# Minibinder variants against a Streptosporangium pectate lyase

Target, pectate lyase from Streptosporangium (possibly a single domain): MGQVPHAAVVLEGLDEQQGENFGKLYRSCGNCSKQYQRNVVISNVVATTPGKVIAGINTNYGDTARLSSIRIVDDSSRKVVICGKYKGVTSGEPSHIGSGADGVNCLYSSSDISYS

Starting minibinder: DEDQVIKISDGMDEEDVKESLKNLQGYIKSLVKKSGEPYEVELIGYGIKLTMDKDLNLSAEFTDPDAEKVDITVIIRKL

This is the structural model for those sequences.
Amino acid sequence: MGQVPHAAVVLEGLDEQQGENFGKLYRSCGNCSKQYQRNVVISNVVATTPGKVIAGINTNYGDTARLSSIRIVDDSSRKVVICGKYKGVTSGEPSHIGSGADGVNCLYSSSDISYS
Amino acid sequence: DEDQVIKISDGMDEEDVKESLKNLQGYIKSLVKKSGEPYEVELIGYGIKLTMDKDLNLSAEFTDPDAEKVDITVIIRKL
């Protein structure tokens, strides 16, 4: 299998009506009818608005999120969740069970996160 | 200065891809809007063809008929 051609696009000049608030950068589906382990790697990102979650994952399916070089801007109240941990379900609503680095599912250390 | 990289290494089925791209679209819009600078967004698919236009219309088409899940990398580069 060969790698298919990739699309690259230049984005500029987005108007206010097109730009919605940043909610989550990545969220494993918490209530999809089919569930499986998902692993994400996120590096060198900036949360420059009142975004709520960088990575949200379902630990009961063994998900991992490896994070590095994450910069959080203007969050003195520490409201942004770096790595949210959930119990995923196949119907209904997932349960929030915690957050933060743990060496198992949320893979990062304090040196990977900076606030400014 | 450095590329922003989001890689999902264990693959996603087609519905999962659509949900992930929706979240990424929101992040990309916020990033471009807040900076006021142009960005290049590169979508790299392994077993899938990804496209995005300047209005952030995203599409995905599996290109490997034997694959149930595909890997996706998104690289965001400030110009």
């Amino acid at each position: 299998m060969g790698q298919v051609p990739h699309a690259a696009v230049v984005l500029e000049g987005l108007d206010e009506q097109q730009g919605e608030n940043f909610g989550k950068l990545y969220r494993s589906c918490g209530n999809c009818s089919k569930q499986y382990q998902r692993n994400v790697v996120i590096s060198n990102v900036v949360a420059t608005t009142p975004g709520k979650v960088i990575a949200g994952i379902n630990t009961n399916y063994g998900d991992t999120a490896r994070l590095s070089s994450i910069r959080i801007v203007d969050d003195s109240s520490r409201k942004v969740v770096i790595c949210g941990k959930y119990k995923g379900v196949t119907s209904g609503e997932p349960s929030h069970i915690g957050s933060g680095a743990d060496g198992v599912n949320c893979l990062y250390s304090s040196s990977d996160i900076s606030y400014s | 200065d450095e590329d922003q990289v989001i890689k999902i290494s264990d693959g996603m089925d087609e519905e999962d891809v659509k949900e992930s791209l929706k979240n990424l679209q929101g992040y990309i819009k916020s990033l471009v809007k807040k900076s006021g600078e142009p960005y290049e967004v590169e979508l790299i698919g392994y077993g899938i063809k990804l496209t995005m236009d300047k209005d952030l219309n995203l599409s995905a088409e599996f290109t490997d008929p034997d694959a149930e899940k595909v890997d996706i990398t998104v690289i965001i580069r400030k110009l």

All structures and binding outcomes here are computer predictions, not measurements.

## Y46M

Y46M, in the binder's second strand, lowered predicted affinity relative to the starting design. The tyrosine had rested against target Q3, whereas methionine only grazed target H6. The binder shifted, and its V32 left target L11 and L14, suggesting that the ring had helped to position it.

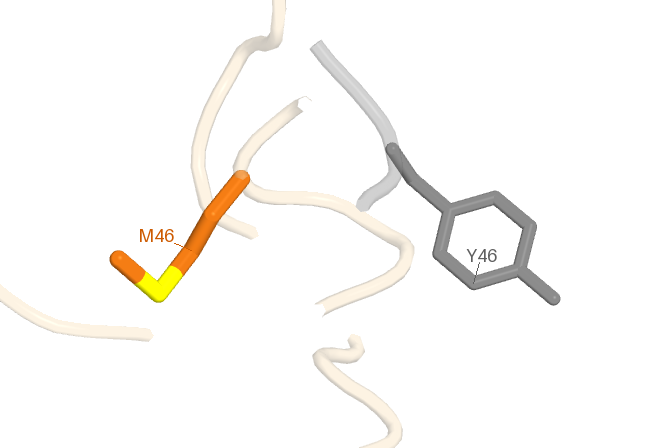
Y46M, with the old binder laid onto the new pose and no target residue near enough to draw; close-ups show old side chains gray, new ones orange and target residues blue. The close-ups each come from a single predicted structure, whose polar contacts are dashed; some don't hold up in repeat predictions, and the text doesn't count them.

## K54R/L79T

The loop mutations K54R/L79T left predicted affinity about the same. Binder K54 had brushed the target around V9–L11 and L14, and L79 had leaned on target V10. Neither replacement made a lasting contact, so these interactions appeared dispensable.

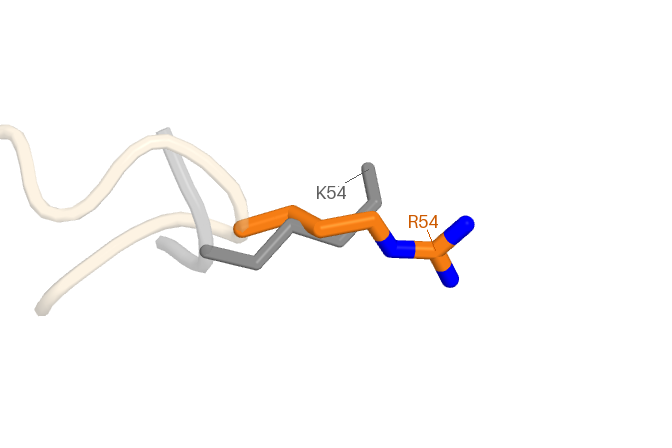
K54R, with the old binder laid onto the new pose and no target residue within drawing range.

## D53E

In the third strand, D53E was computed to be neutral. The aspartate had only skimmed target V9 and L11, and the longer glutamate kept the charge but found no steady partner.

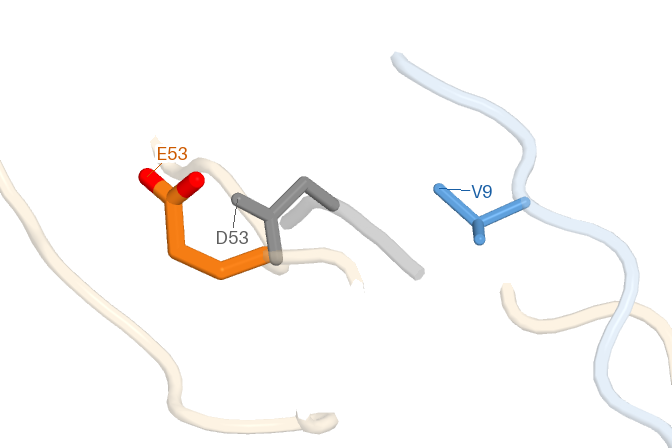
D53E with target V9.

## K29H

K29H, in the binder's helix, was predicted to leave the complex about as stable as before. Lysine had lain against target L14, Q18 and G19. Histidine kept L14 and hydrogen-bonded to the backbone of target D15, perhaps an even exchange.

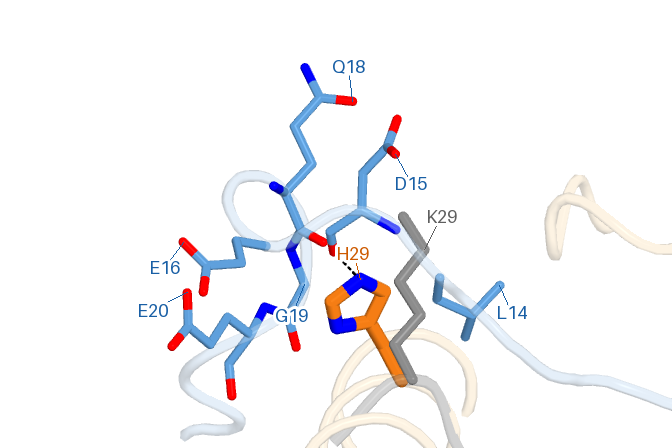
K29H with target L14, D15, E16, Q18, G19 and E20.

## S30N/L56A

S30N/L56A was predicted to stabilize the complex and became the best design so far. In the helix, asparagine sat against target F22 as serine had, and in the fourth strand alanine retained the leucine's contact with target L11. Binder M52 now reached L11 too, possibly using room freed by the smaller side chain. Neither mutation was tested alone, so the gain belonged to the pair.

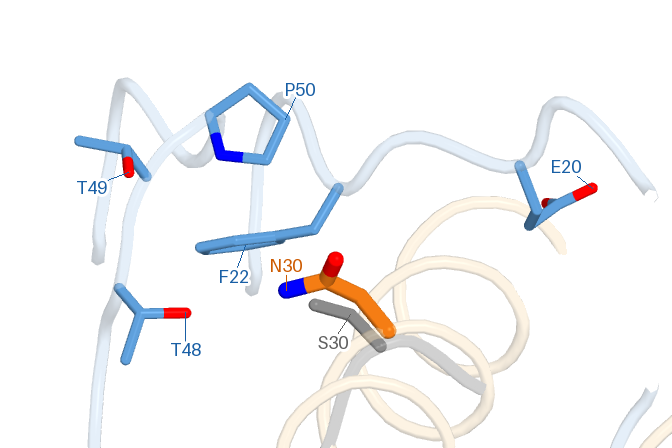
S30N with target E20, F22, T48, T49 and P50.

## E2L/Y27F

With E2L/Y27F, predicted affinity was far lower than for the best design so far. Near the binder's N terminus, leucine still touched target N44 but could not reproduce the glutamate's hydrogen bond. In the helix, phenylalanine lost the tyrosine's hydrogen bond to the target V46 backbone and its contact with F22, lying against L25 and A47 instead. The binder also moved. Removing two polar anchors may have been responsible, though this variant could not separate their effects.

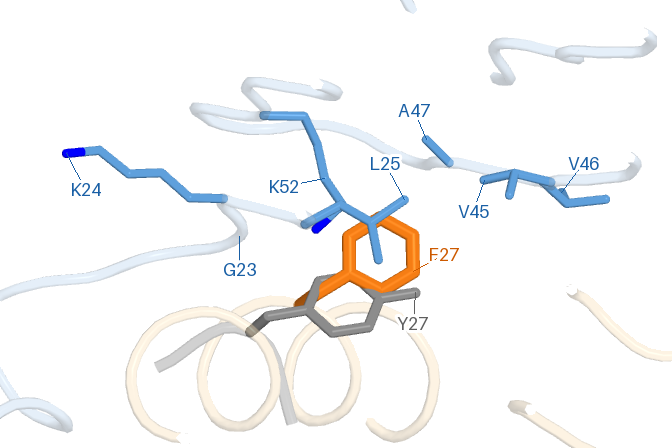
Y27F with target G23, K24, L25, V45, V46, A47 and K52.

## S20R

The helix variant S20R was expected to be a weaker binder. Serine had hardly reached target Y26. Arginine lay against Y26 and S28 and hydrogen-bonded to Y26 and the R27 backbone, but approached the positive charge of target R38. The pose changed, and binder D10 and D13 lost hydrogen bonds to target N39 and Y36, respectively, which may have outweighed the new contacts.

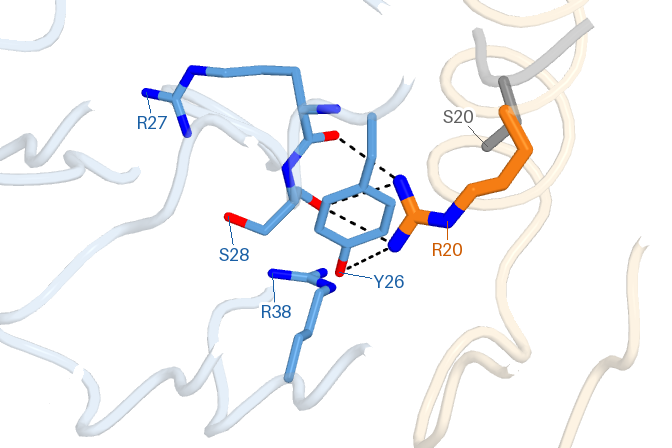
S20R with target Y26, R27, S28 and R38, the old binder laid onto the new pose.

## P38E

P38E, in the loop before the second strand, raised predicted affinity and was carried forward with S30N/L56A. Proline had made only glancing contact with target L11 and E12. Glutamate settled against target V10 and E12, and binder V32 also reached E12. The closer fit, perhaps helped by a more flexible backbone, apparently outweighed the proximity of two negative charges.

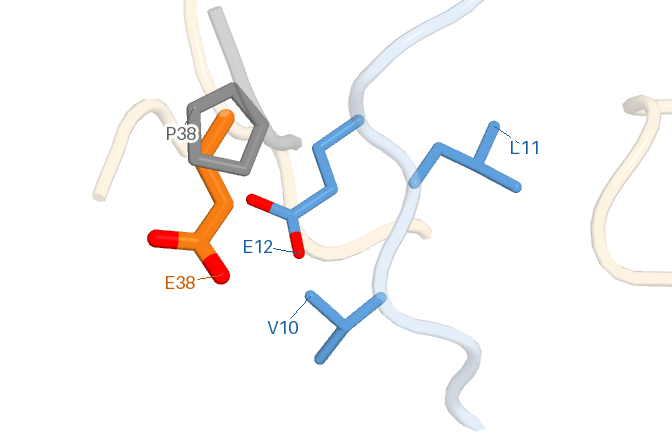
P38E with target V10, L11 and E12.

## I48V

I48V made little difference to predicted affinity. Both side chains at this third-strand position scarcely reached target P5, so removing a methyl group changed little at the interface.

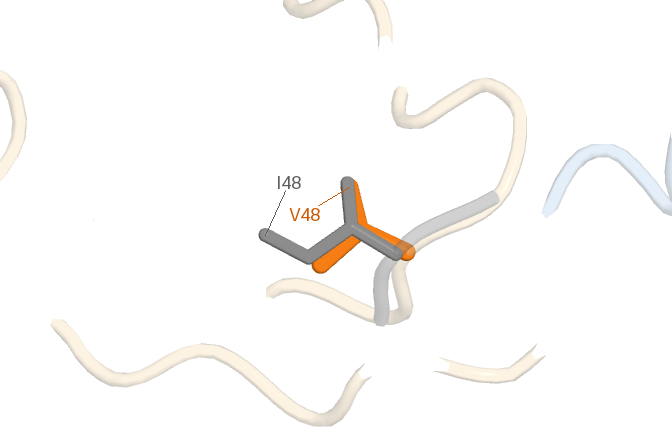
I48V, with no target residue close enough to draw.

## Q4P/Y39F

Q4P/Y39F was computed to be highly unfavorable, and the binder could not be placed reliably on the target. Binder Q4, in the first strand, had contacted target N44 and V45, while Y39, in the second, had paired its backbone with target L11. Proline lacks a backbone NH and often disrupts strands, making it a plausible cause, but a role for Y39F could not be excluded.

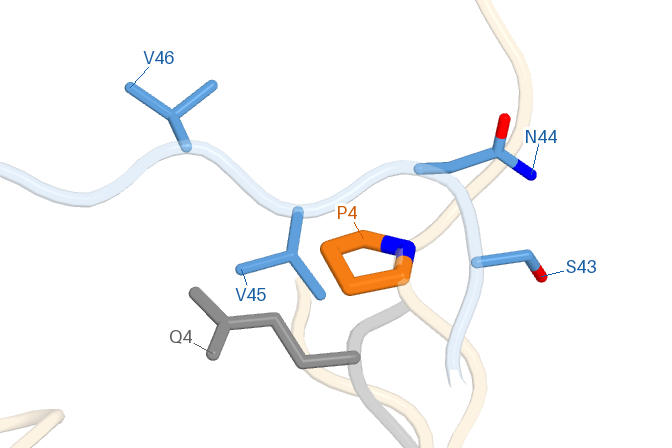
Q4P with target S43, N44, V45 and V46.

## Y27F

On its own, Y27F was predicted to destabilize the complex. The ring stayed against target F22 and L25 and traded V45 for V46 and A47, but could no longer hydrogen-bond to the V46 backbone. Binder Q4 bonded to that backbone instead, without making up the loss. As both variants containing Y27F fared worse, the tyrosine hydroxyl probably mattered.

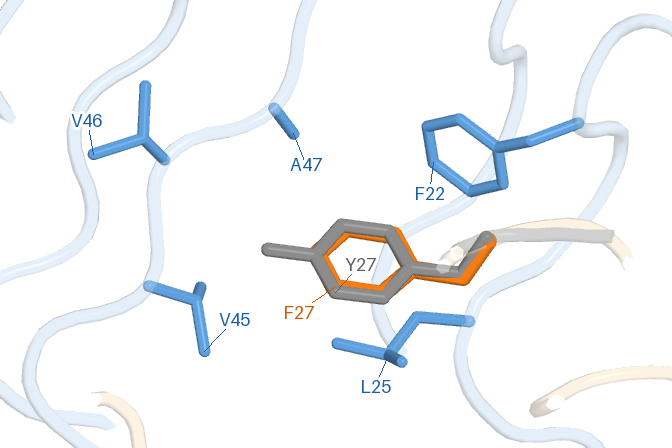
Y27F with target F22, L25, V45, V46 and A47.

## Q25K

Predicted affinity fell with Q25K in the helix. Glutamine had lightly touched target E20, but lysine formed no salt bridge with it, nor any other stable contact. A bridge between binder E68 and target K34 disappeared, but it had also done so harmlessly with I48V, leaving the decline unexplained.

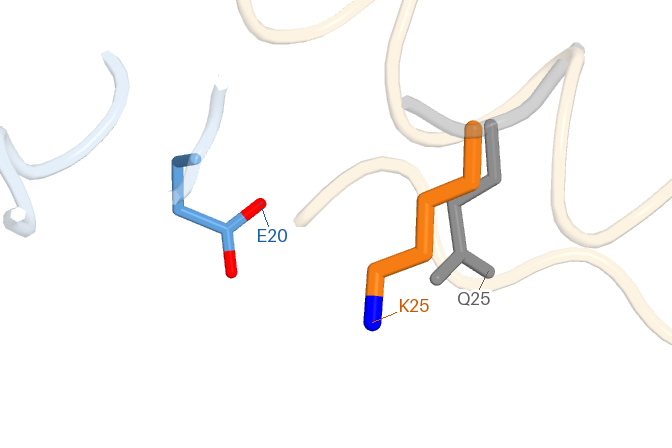
Q25K with target E20.

## L50R

L50R, in the third strand, was expected to be a much weaker binder. Leucine had made minimal contact with target A7, and arginine found no steady partner. The binder shifted, losing the hold of its V32 on target L11 and L14 and the salt bridge from its K29 to target E20. The leucine may have supported the binder's own core, where a charge would fit poorly.

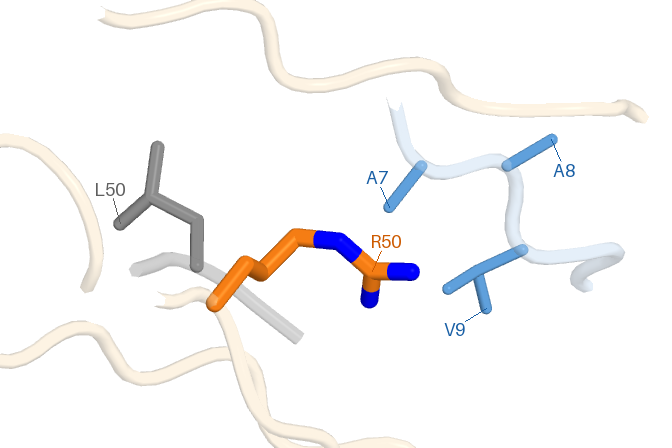
L50R with target A7, A8 and V9.

## Q4W

Q4W was predicted to destabilize the complex greatly. Tryptophan kept the glutamine's contacts with target N44 and V45, added V46 and hydrogen-bonded to the N44 backbone. However, binder I6, N23 and Y27 lost contact with target V45, K24 and F22, respectively. The bulky ring may have improved its own fit at the expense of the surrounding interface.

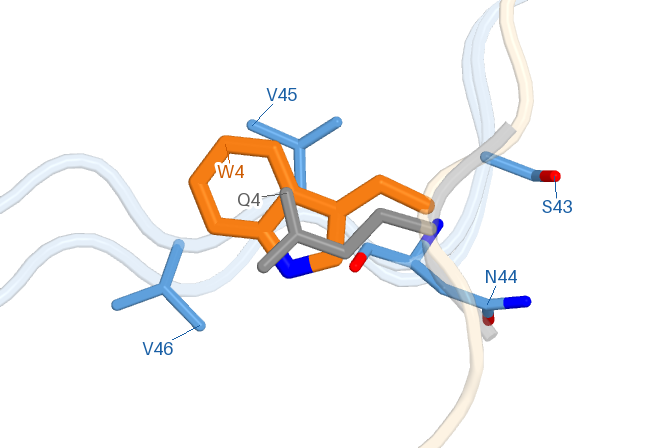
Q4W with target S43, N44, V45 and V46.

## S20R

Introduced into the design that now carried P38E, S20R was computed to be favorable and gave a new best design so far. Where serine had barely met target Y26, arginine again lay against the ring and hydrogen-bonded to the target R27 backbone, still close to R38. This time the pose held and binder D10 and D13 kept their hydrogen bonds, although a few other contacts were lost. The arginine's reach seemed to pay only when the binder stayed in place; the contacts did not show how P38E might allow this.

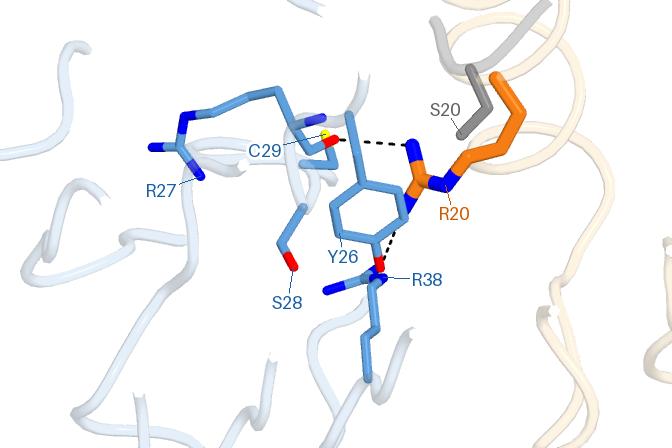
S20R with target Y26, R27, S28, C29 and R38.

## G11L

Predicted affinity dropped sharply with G11L, in the loop between the first strand and the helix. Leucine, like glycine, only brushed target Y36. Binder M12 took over contacts with Y36 from D13, and D10 lost its packing against target N39. This rearrangement suggested that the loop needed a backbone shape most easily adopted by glycine.

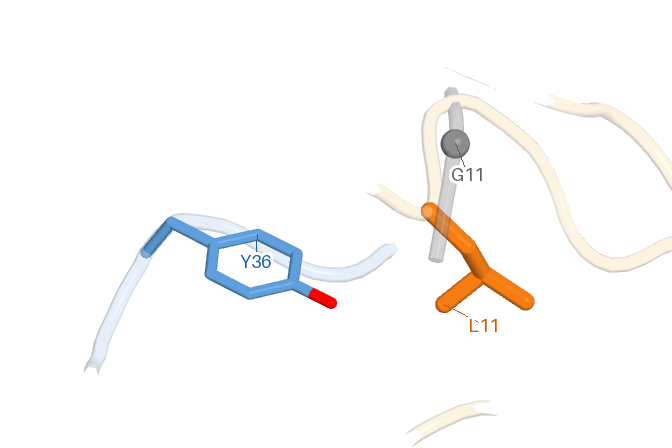
G11L with target Y36.

## D16A

The helix variant D16A was expected to bind about as well as the best design so far. Aspartate had hydrogen-bonded to target Y36 and formed a salt bridge with R38, whereas alanine only grazed target C32 and R38. Binder D10 switched from target N39 to a salt bridge with R38, which probably compensated.

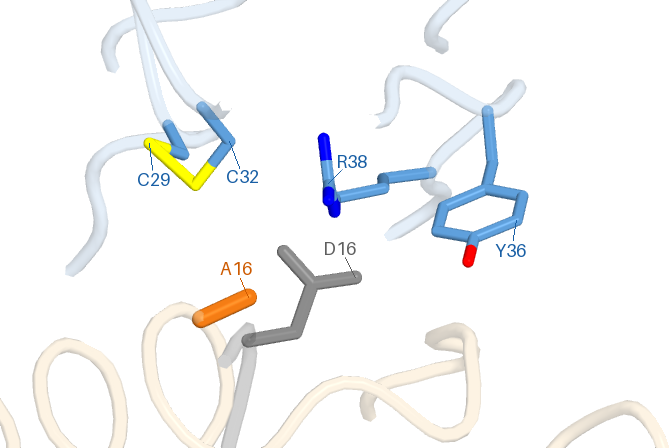
D16A with target C29, C32, Y36 and R38.

## V32I/K69L

V32I/K69L was computed to be strongly unfavorable. In the helix, V32 had nestled against target L11, E12 and L14, while loop residue K69 had rested on target Y36. Neither new side chain maintained contact with the target. Isoleucine may have been too large for its site, but the two effects were not separated.

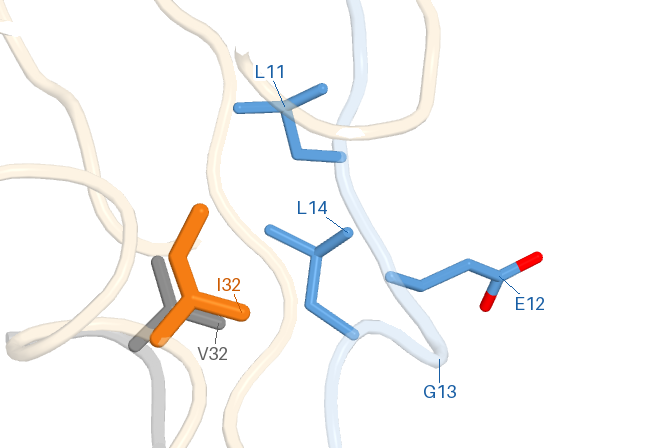
V32I with target L11, E12, G13 and L14.

## Final design and target preferences

The best design overall carried S20R/S30N/P38E/L56A, and its predicted affinity was far higher than that of the starting design.

Final sequence: DEDQVIKISDGMDEEDVKERLKNLQGYIKNLVKKSGEEYEVELIGYGIKLTMDKDANLSAEFTDPDAEKVDITVIIRKL

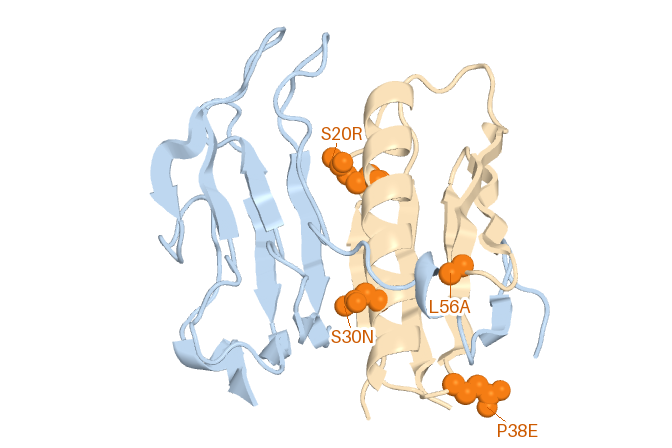
The final complex, with the target pale blue, the binder pale orange and side chains that differ from the start as orange spheres.

The predictions favored a binder that paired its backbone with two stretches of the target: binder V5 and K7 with target S43 and V41, and binder Y39, V41 and L43 with target L11, V9 and A7. Hydrophobic contacts accompanied this pairing, with binder I6 on target L25, I42 and V45, I8 on Y26, and V32 on L11 and L14.

At binder position 27, the preferred side chain was tyrosine, whose ring covered target F22 and L25 while it hydrogen-bonded to the V46 backbone. Glutamate was favored at 38, against target V10 and E12, as was the pairing of asparagine at 30 with alanine at 56. Arginine at 20 helped by reaching target Y26 and R27, but only with E38 present. An acidic partner for target R38 could come from binder position 16 or 10.

The predictions argued against bulk at position 4, replacing G11 with leucine, placing arginine at 50, and the mutations Y46M, Y27F and Q25K. Q4P/Y39F and V32I/K69L were disfavored as pairs. Positions 29, 48, 53, 54 and 79 tolerated the changes tried. Overall, new contacts tended to improve predicted binding only when the existing pose and its anchors survived.